# Substitutions in a nanobody against a Pseudomonas CesT-family chaperone

The starting design was a 118-residue nanobody (VHH) modelled against a Pseudomonas protein of the Tir chaperone (CesT) family. Every structure and binding effect described here was computed, and none was measured.

Target sequence: MNLSLELRKRCGLYRSLAPPDPLDALQHCLLDDLRIAVERREDRLHLLTLDGDPCTLEYADGYRVSRALQGVGHIAVRHWQQLNLSLCRSHMSIDCQETTPVVRGLIRPAHSPEQVLRELTTFFNLSSAAKHSAD

Starting design: EVQLVESGGGLVQPGGSLTLSCAASGFTFSDYDMAWYRQAPGKKRELVAAISSGGSTNYMDSVKGRFTISRDNAKNSVYLQMNSLRAEDTAVYYCARVNLELQLIASWGQGTLVTVSS

A model of the two together, with the target as the first chain:
Amino acid sequence: MNLSLELRKRCGLYRSLAPPDPLDALQHCLLDDLRIAVERREDRLHLLTLDGDPCTLEYADGYRVSRALQGVGHIAVRHWQQLNLSLCRSHMSIDCQETTPVVRGLIRPAHSPEQVLRELTTFFNLSSAAKHSAD
Amino acid sequence: EVQLVESGGGLVQPGGSLTLSCAASGFTFSDYDMAWYRQAPGKKRELVAAISSGGSTNYMDSVKGRFTISRDNAKNSVYLQMNSLRAEDTAVYYCARVNLELQLIASWGQGTLVTVSS
Repeated sequence: MNLSLELRKRCGLYRSLAPPDPLDALQHCLLDDLRIAVERREDRLHLLTLDGDPCTLEYADGYRVSRALQGVGHIAVRHWQQLNLSLCRSHMSIDCQETTPVVRGLIRPAHSPEQVLRELTTFFNLSSAAKHSAD
Repeated sequence: EVQLVESGGGLVQPGGSLTLSCAASGFTFSDYDMAWYRQAPGKKRELVAAISSGGSTNYMDSVKGRFTISRDNAKNSVYLQMNSLRAEDTAVYYCARVNLELQLIASWGQGTLVTVSS
């Protein structure tokens, strides 16, 4: 055992490779484990839901996911305010100021890609419920 | 690399039948959920039928009892048997690889046209 290596790790002297790009790690998990064709453009991953909603993922102090709800008509201000109240407990929001509503979520940094995937599943379940309630 | 090639489309009279086929390559077919979508002129692409990797099936309401989705993992193929066709079934039909748990489309093909016309 090289004691010098252990001390470098404990004292922060261990030279790390450049930190892995968090989007790159998630992209490989989506491609390699789930075989989802995800397109990366600059610092964003682009995805498409079963019902055709475009989604993006980016990393800025956590994963930020957005989903544009295609085919949703006008949402009354009272209704989307109620949706935002219910979504905020899951670190999500809905923006209905544009003609296409956008649901956004924040996934805090996690220990593993599996934890991030579970949070993404929750995001898609909740955003789908919001989409159907606005019909 | 992923390829989905649809075939079997054509012109058919109301009440007729067609079988669509989708040949898949570039991935481990038996591990994936598959689906058929359709898009009529001026309408949104809609999910018609899905079949999970385990063989469970789901259908849109308007095609239940008339359409049957099936898969043959040995041939890397998915099929859509369409019976009792109606004019509203006229559309381009697309084969798709999907992930039903994450609710995401992974890829789809170029489509095959089905026209139901008297």

Numbering runs sequentially along each chain, without an antibody scheme. The binder made most of its contacts through CDR3, which paired its backbone with target L48 and L50 and laid side chains against target I36 and the helix bearing T121, F124, N125 and S128. Binder Y32 and R97 met target R35, while framework Y37 hydrogen-bonded to the backbone of target L50.

## L104->S

Binder L104, in CDR3, rested against target I36, T49 and F124. All told, the L104->S variant was predicted to bind far more weakly and was discarded. No reliable pose emerged, probably because a small polar serine could not fill this largely hydrophobic site.

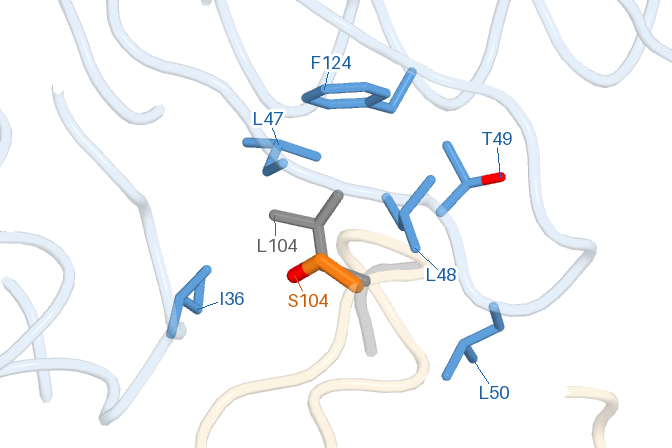
L104->S near target I36, T49 and F124, with the old side chain gray, the new one orange and target residues blue. Each close-up shows one of several predicted models, with close polar atoms joined by dashes; a bond that most other predictions lack is treated as absent in the text.

## N99->I

Binder N99, also in CDR3, lay against target I36. For the N99->I variant, computed affinity held about steady, and asparagine stayed. Isoleucine still met target I36, and new hydrogen bonds joined binder G26 to target R35 and binder R97 to the backbone of target L34. Binder L104 lost its contact with target I36, however, so the changes may have cancelled.

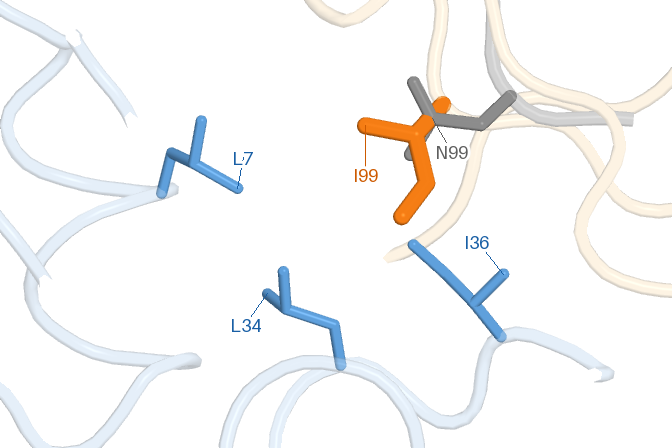
N99->I beside target L7, L34 and I36.

## Q103->T

Binder Q103, in CDR3, leaned on target L50, paired backbones with it, and hydrogen-bonded to target N125 and S128. For predicted binding, Q103->T was very harmful, and it was dropped. The design could not be placed with confidence. Threonine was probably too short to reach the two polar helix residues.

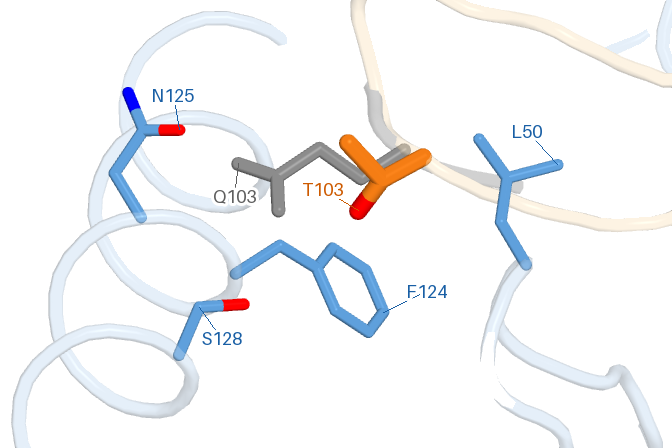
Q103->T with target L50, F124, N125 and S128.

## Y32->E

Binder Y32, in CDR1, sat against target R35. Versus the starting design, Y32->E was predicted to bind better, and it became the working design. Glutamate only grazed the arginine, but attraction between opposite charges could explain the gain. Elsewhere, binder Y37 settled onto target L50, while binder N99 eased away from target I36.

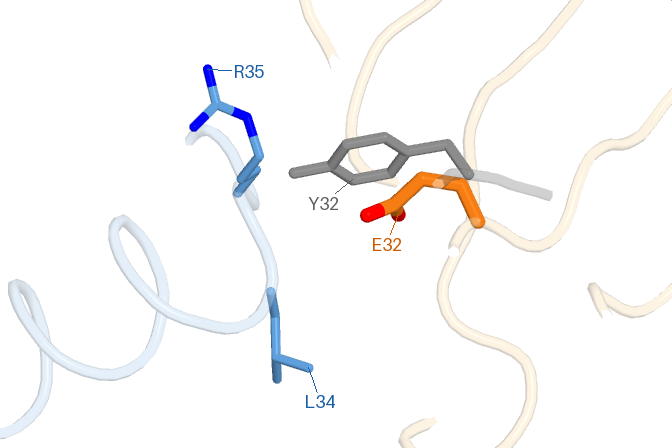
Y32->E beside target L34 and R35.

## N99->D

Binder N99 now only brushed target I36 and L50. With N99->D, the nanobody was modelled as a looser partner, so the substitution was left out. Aspartate made the same faint contacts, and placing a charge beside hydrophobic residues may have been the cost.

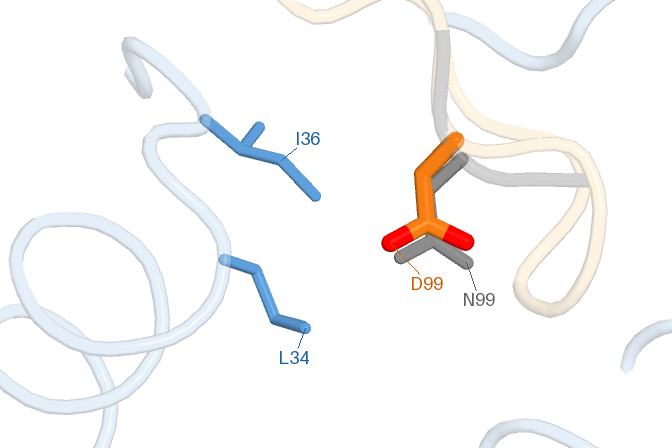
N99->D near target L34 and I36.

## T57->I

Binder T57, in CDR2, had no lasting contact with the target. As for T57->I, predicted binding ended up about as before, and threonine remained. Isoleucine did not engage the target either, as suited a position outside the interface.

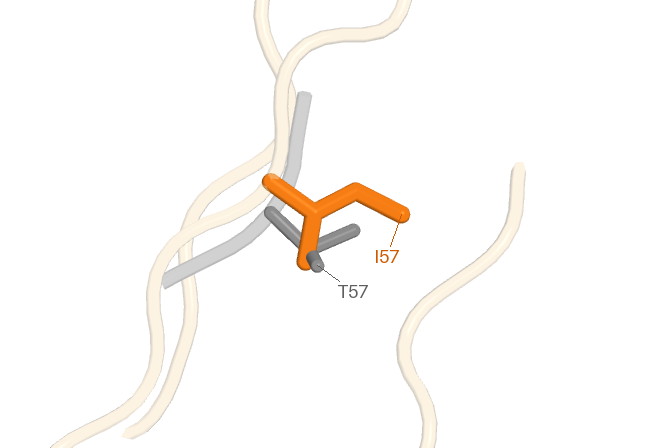
T57->I, with no target residue near enough to draw.

## E101->Q

Binder E101, in CDR3, lightly touched target T121. Overall, the E101->Q variant was predicted to bind no differently and was not kept. Glutamine sat more closely against that threonine, but neither the contact nor the loss of charge seemed to bring a net benefit.

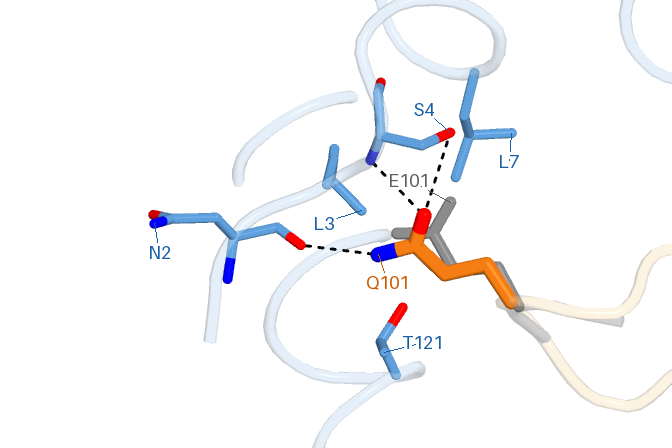
E101->Q with target L3, S4, L7 and T121.

## L102->N

Binder L102, in CDR3, skimmed target L30, L34, I36, L117, L120, T121 and F124. For the L102->N variant, predicted affinity fell steeply, and leucine was retained. No dependable pose was found. Leucine's light contacts probably added up to substantial hydrophobic burial, which a polar amide of similar size could not replace.

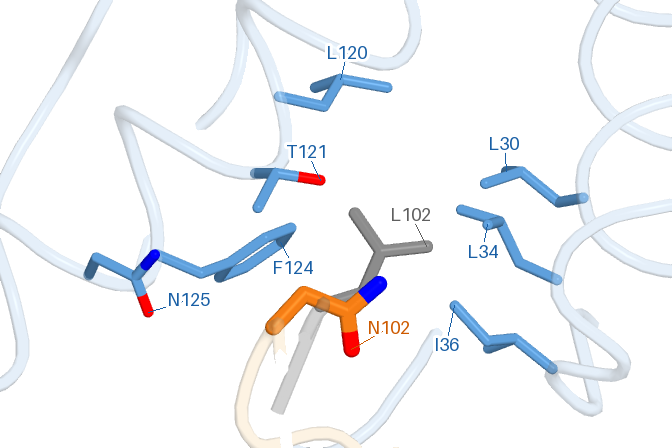
L102->N among target L30, L34, I36, L120, T121 and F124.

## L100->I

Binder L100, in CDR3, made glancing contact with target L50. For modelled binding, L100->I was inconsequential, and it was set aside. Isoleucine touched the same residue just as lightly, suggesting that either shape would serve. Binder L104 came off target T49 without evident cost.

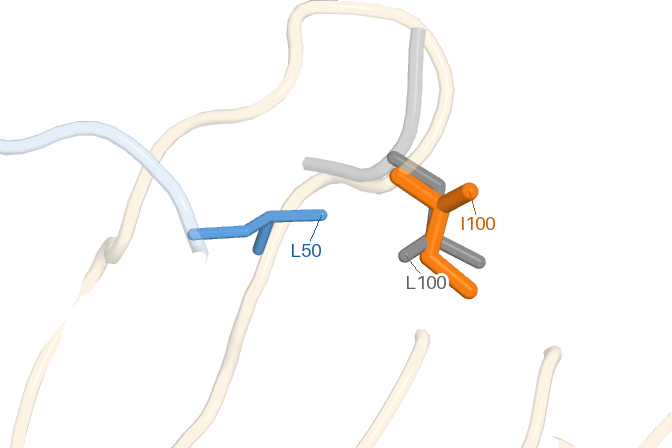
L100->I beside target L50.

## Q103->I

In the working design, binder Q103 retained its hydrogen bonds and lay against both target L50 and F124. Against that design, Q103->I was predicted to bind worse and was rejected. Isoleucine preserved the packing and backbone pairing but lost the bonds to target N125 and S128, the likely cause of the decline. Binder I105 gained a backbone bond with target A37, while binder L104 lost contact with target L47.

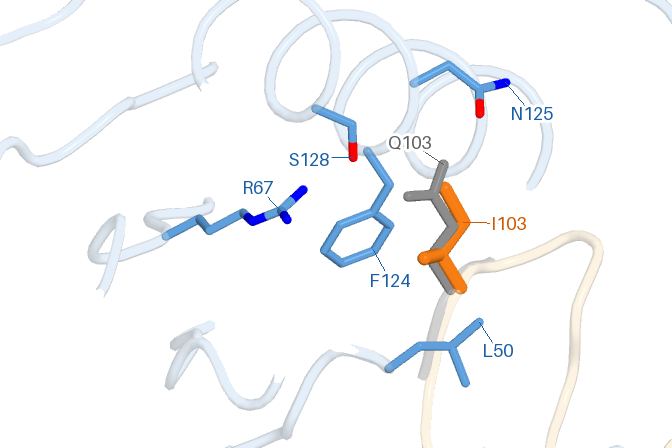
Q103->I with target L50, F124, N125 and S128.

## F27->W

Binder F27, in CDR1, just reached target R35. With F27->W built in, the nanobody was expected to be an essentially unchanged partner, and the working design stood. Tryptophan's contact was equally marginal, so a larger ring apparently offered nothing.

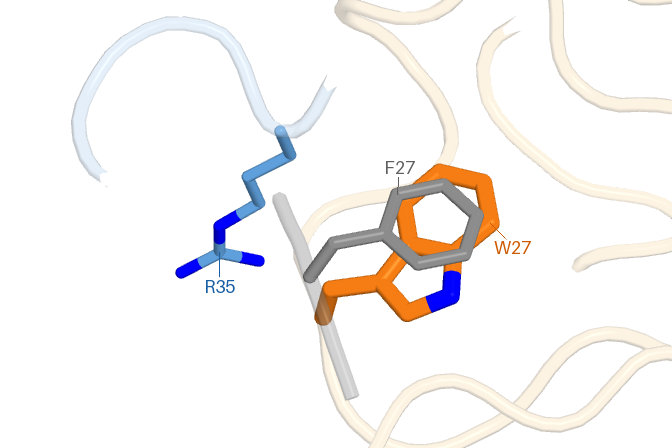
F27->W beside target R35.

## Q103->T with E32 present

Threonine again replaced the binder glutamine that linked target L50 to F124, N125 and S128, this time in the design carrying E32. The binder ended up with weaker predicted binding, and glutamine stayed. Threonine kept both interactions with target L50 but lost those with the three helix residues, supporting the idea that reach mattered. Renewed contact between binder N99 and target I36 did not compensate.

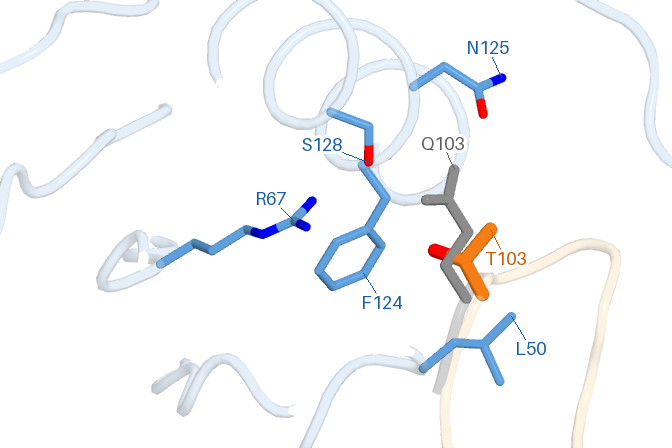
Q103->T near target L50, R67, F124, N125 and S128.

## F27->E

Binder F27, still at the fringe of target R35, was changed to glutamate. All told, the F27->E variant was predicted to bind more strongly, and it became the working design. Glutamate scarcely touched the arginine, while binder N99 moved back against target I36. Since tryptophan had made no difference, longer-range charge attraction was a plausible explanation.

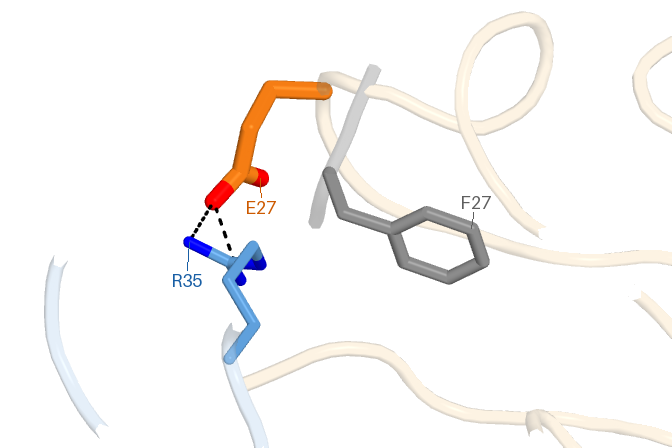
F27->E beside target R35.

## A106->G

Binder A106, in CDR3, grazed target R35, I36 and A37. For the A106->G variant, computed affinity improved, and the substitution was carried forward. Glycine made the same light contacts, which left the gain unexplained. Its backbone freedom may have helped the neighbouring residues settle.

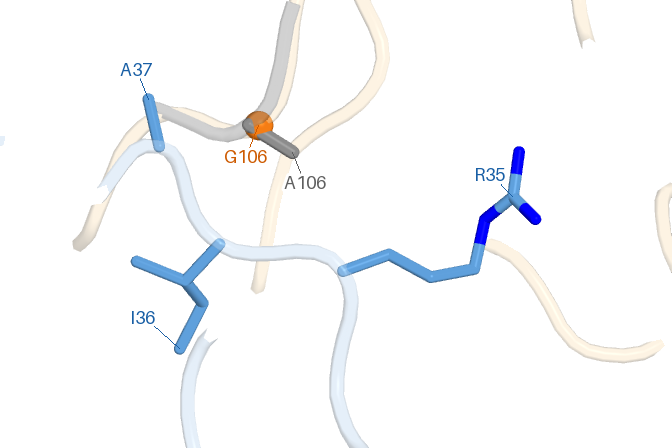
A106->G alongside target R35, I36 and A37.

## R97->D

Binder R97, in CDR3, lay against target R35 despite their shared positive charge. For predicted binding, R97->D made little difference, and arginine remained. Aspartate hardly reached target R35. Binder E32 closed on that arginine and binder E101 met target L3, but binder Y37 lost its packing with target L50. Any relief of repulsion may have been offset by lost contact.

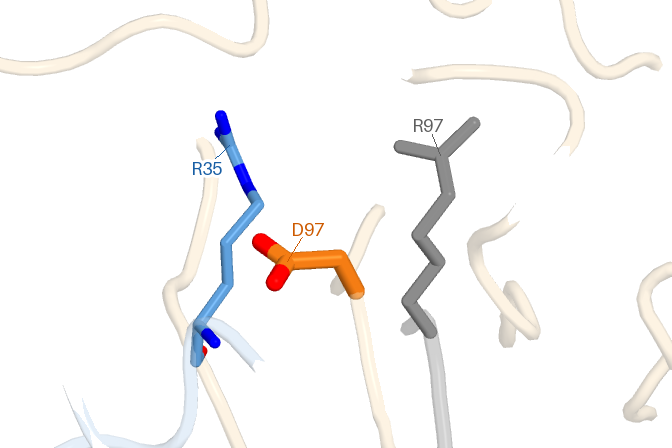
R97->D beside target R35.

## I105->Q

Binder I105, in CDR3, paired backbones with target A37 and L48 and rested on target L48, T49 and L50. Versus the working design, I105->Q was predicted to bind better and was adopted. Glutamine kept the backbone bonds and the packing on target L48, and traded the other contacts for a hydrogen bond to the backbone of target T49. An exposed strand backbone offers polar partners, which may explain why an amide suited it.

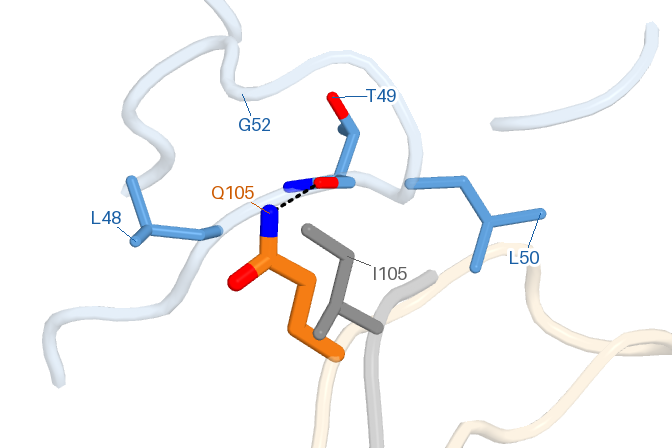
I105->Q with target L48, T49, L50 and G52.

## Q103->I with E27, E32, Q105 and G106 present

Binder Q103 still bridged target L50 and the helix residues F124, N125 and S128. With Q103->I in this background, the nanobody was predicted to be a far looser partner, and the design was discarded. No trustworthy pose emerged. The intervening gains apparently could not replace glutamine's hydrogen bonds.

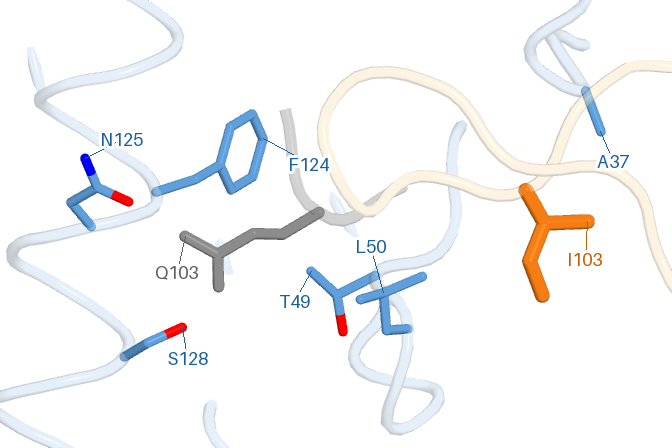
Q103->I laid onto the earlier design's pose, near target L50, F124, N125 and S128.

## D31->S

Binder D31, in CDR1, sat near the likewise negative target E6. As for D31->S, modelled binding ended up much as before, and aspartate stayed. Serine had no persistent target contact, and the repulsion it removed was probably weak.

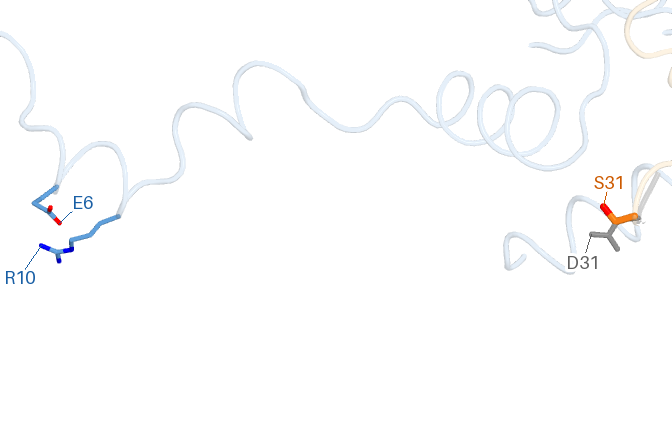
D31->S near target E6 and R10.

## The resulting design and what the target favors

The best design carried F27->E, Y32->E, I105->Q and A106->G. It was predicted to bind far better than the start, with a confidently modelled interface.

Final sequence: EVQLVESGGGLVQPGGSLTLSCAASGETFSDEDMAWYRQAPGKKRELVAAISSGGSTNYMDSVKGRFTISRDNAKNSVYLQMNSLRAEDTAVYYCARVNLELQLQGSWGQGTLVTVSS

In this model, binder E32 formed a salt bridge with target R35. Binder E101 hydrogen-bonded to target S4, and framework K44 to target Q70.

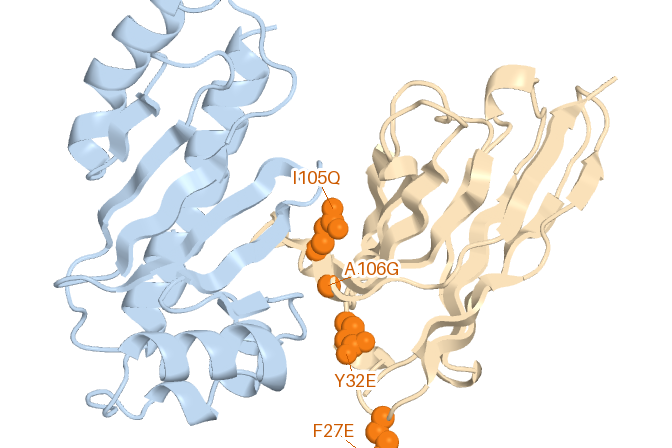
The final complex, with the target pale blue, the binder pale orange and the side chains that differ from the start as orange spheres.

The predictions favored a CDR3 whose backbone paired with target A37, L48 and L50, with binder positions 102 to 104 carrying the interface. Leucines at 102 and 104 suited the hydrophobic surface around target I36 and F124. Between them, position 103 called for a long polar side chain, glutamine, to reach target N125 and S128. Glutamine at binder 105, glycine at 106, and glutamates at 27 and 32 near target R35 were also favored.

The substitutions to avoid were small or polar residues at binder 102 and 104, and threonine or isoleucine at 103. Negative charge was favored only selectively: aspartate brought no predicted gain at binder 97 and weakened predicted binding at 99, beside target I36.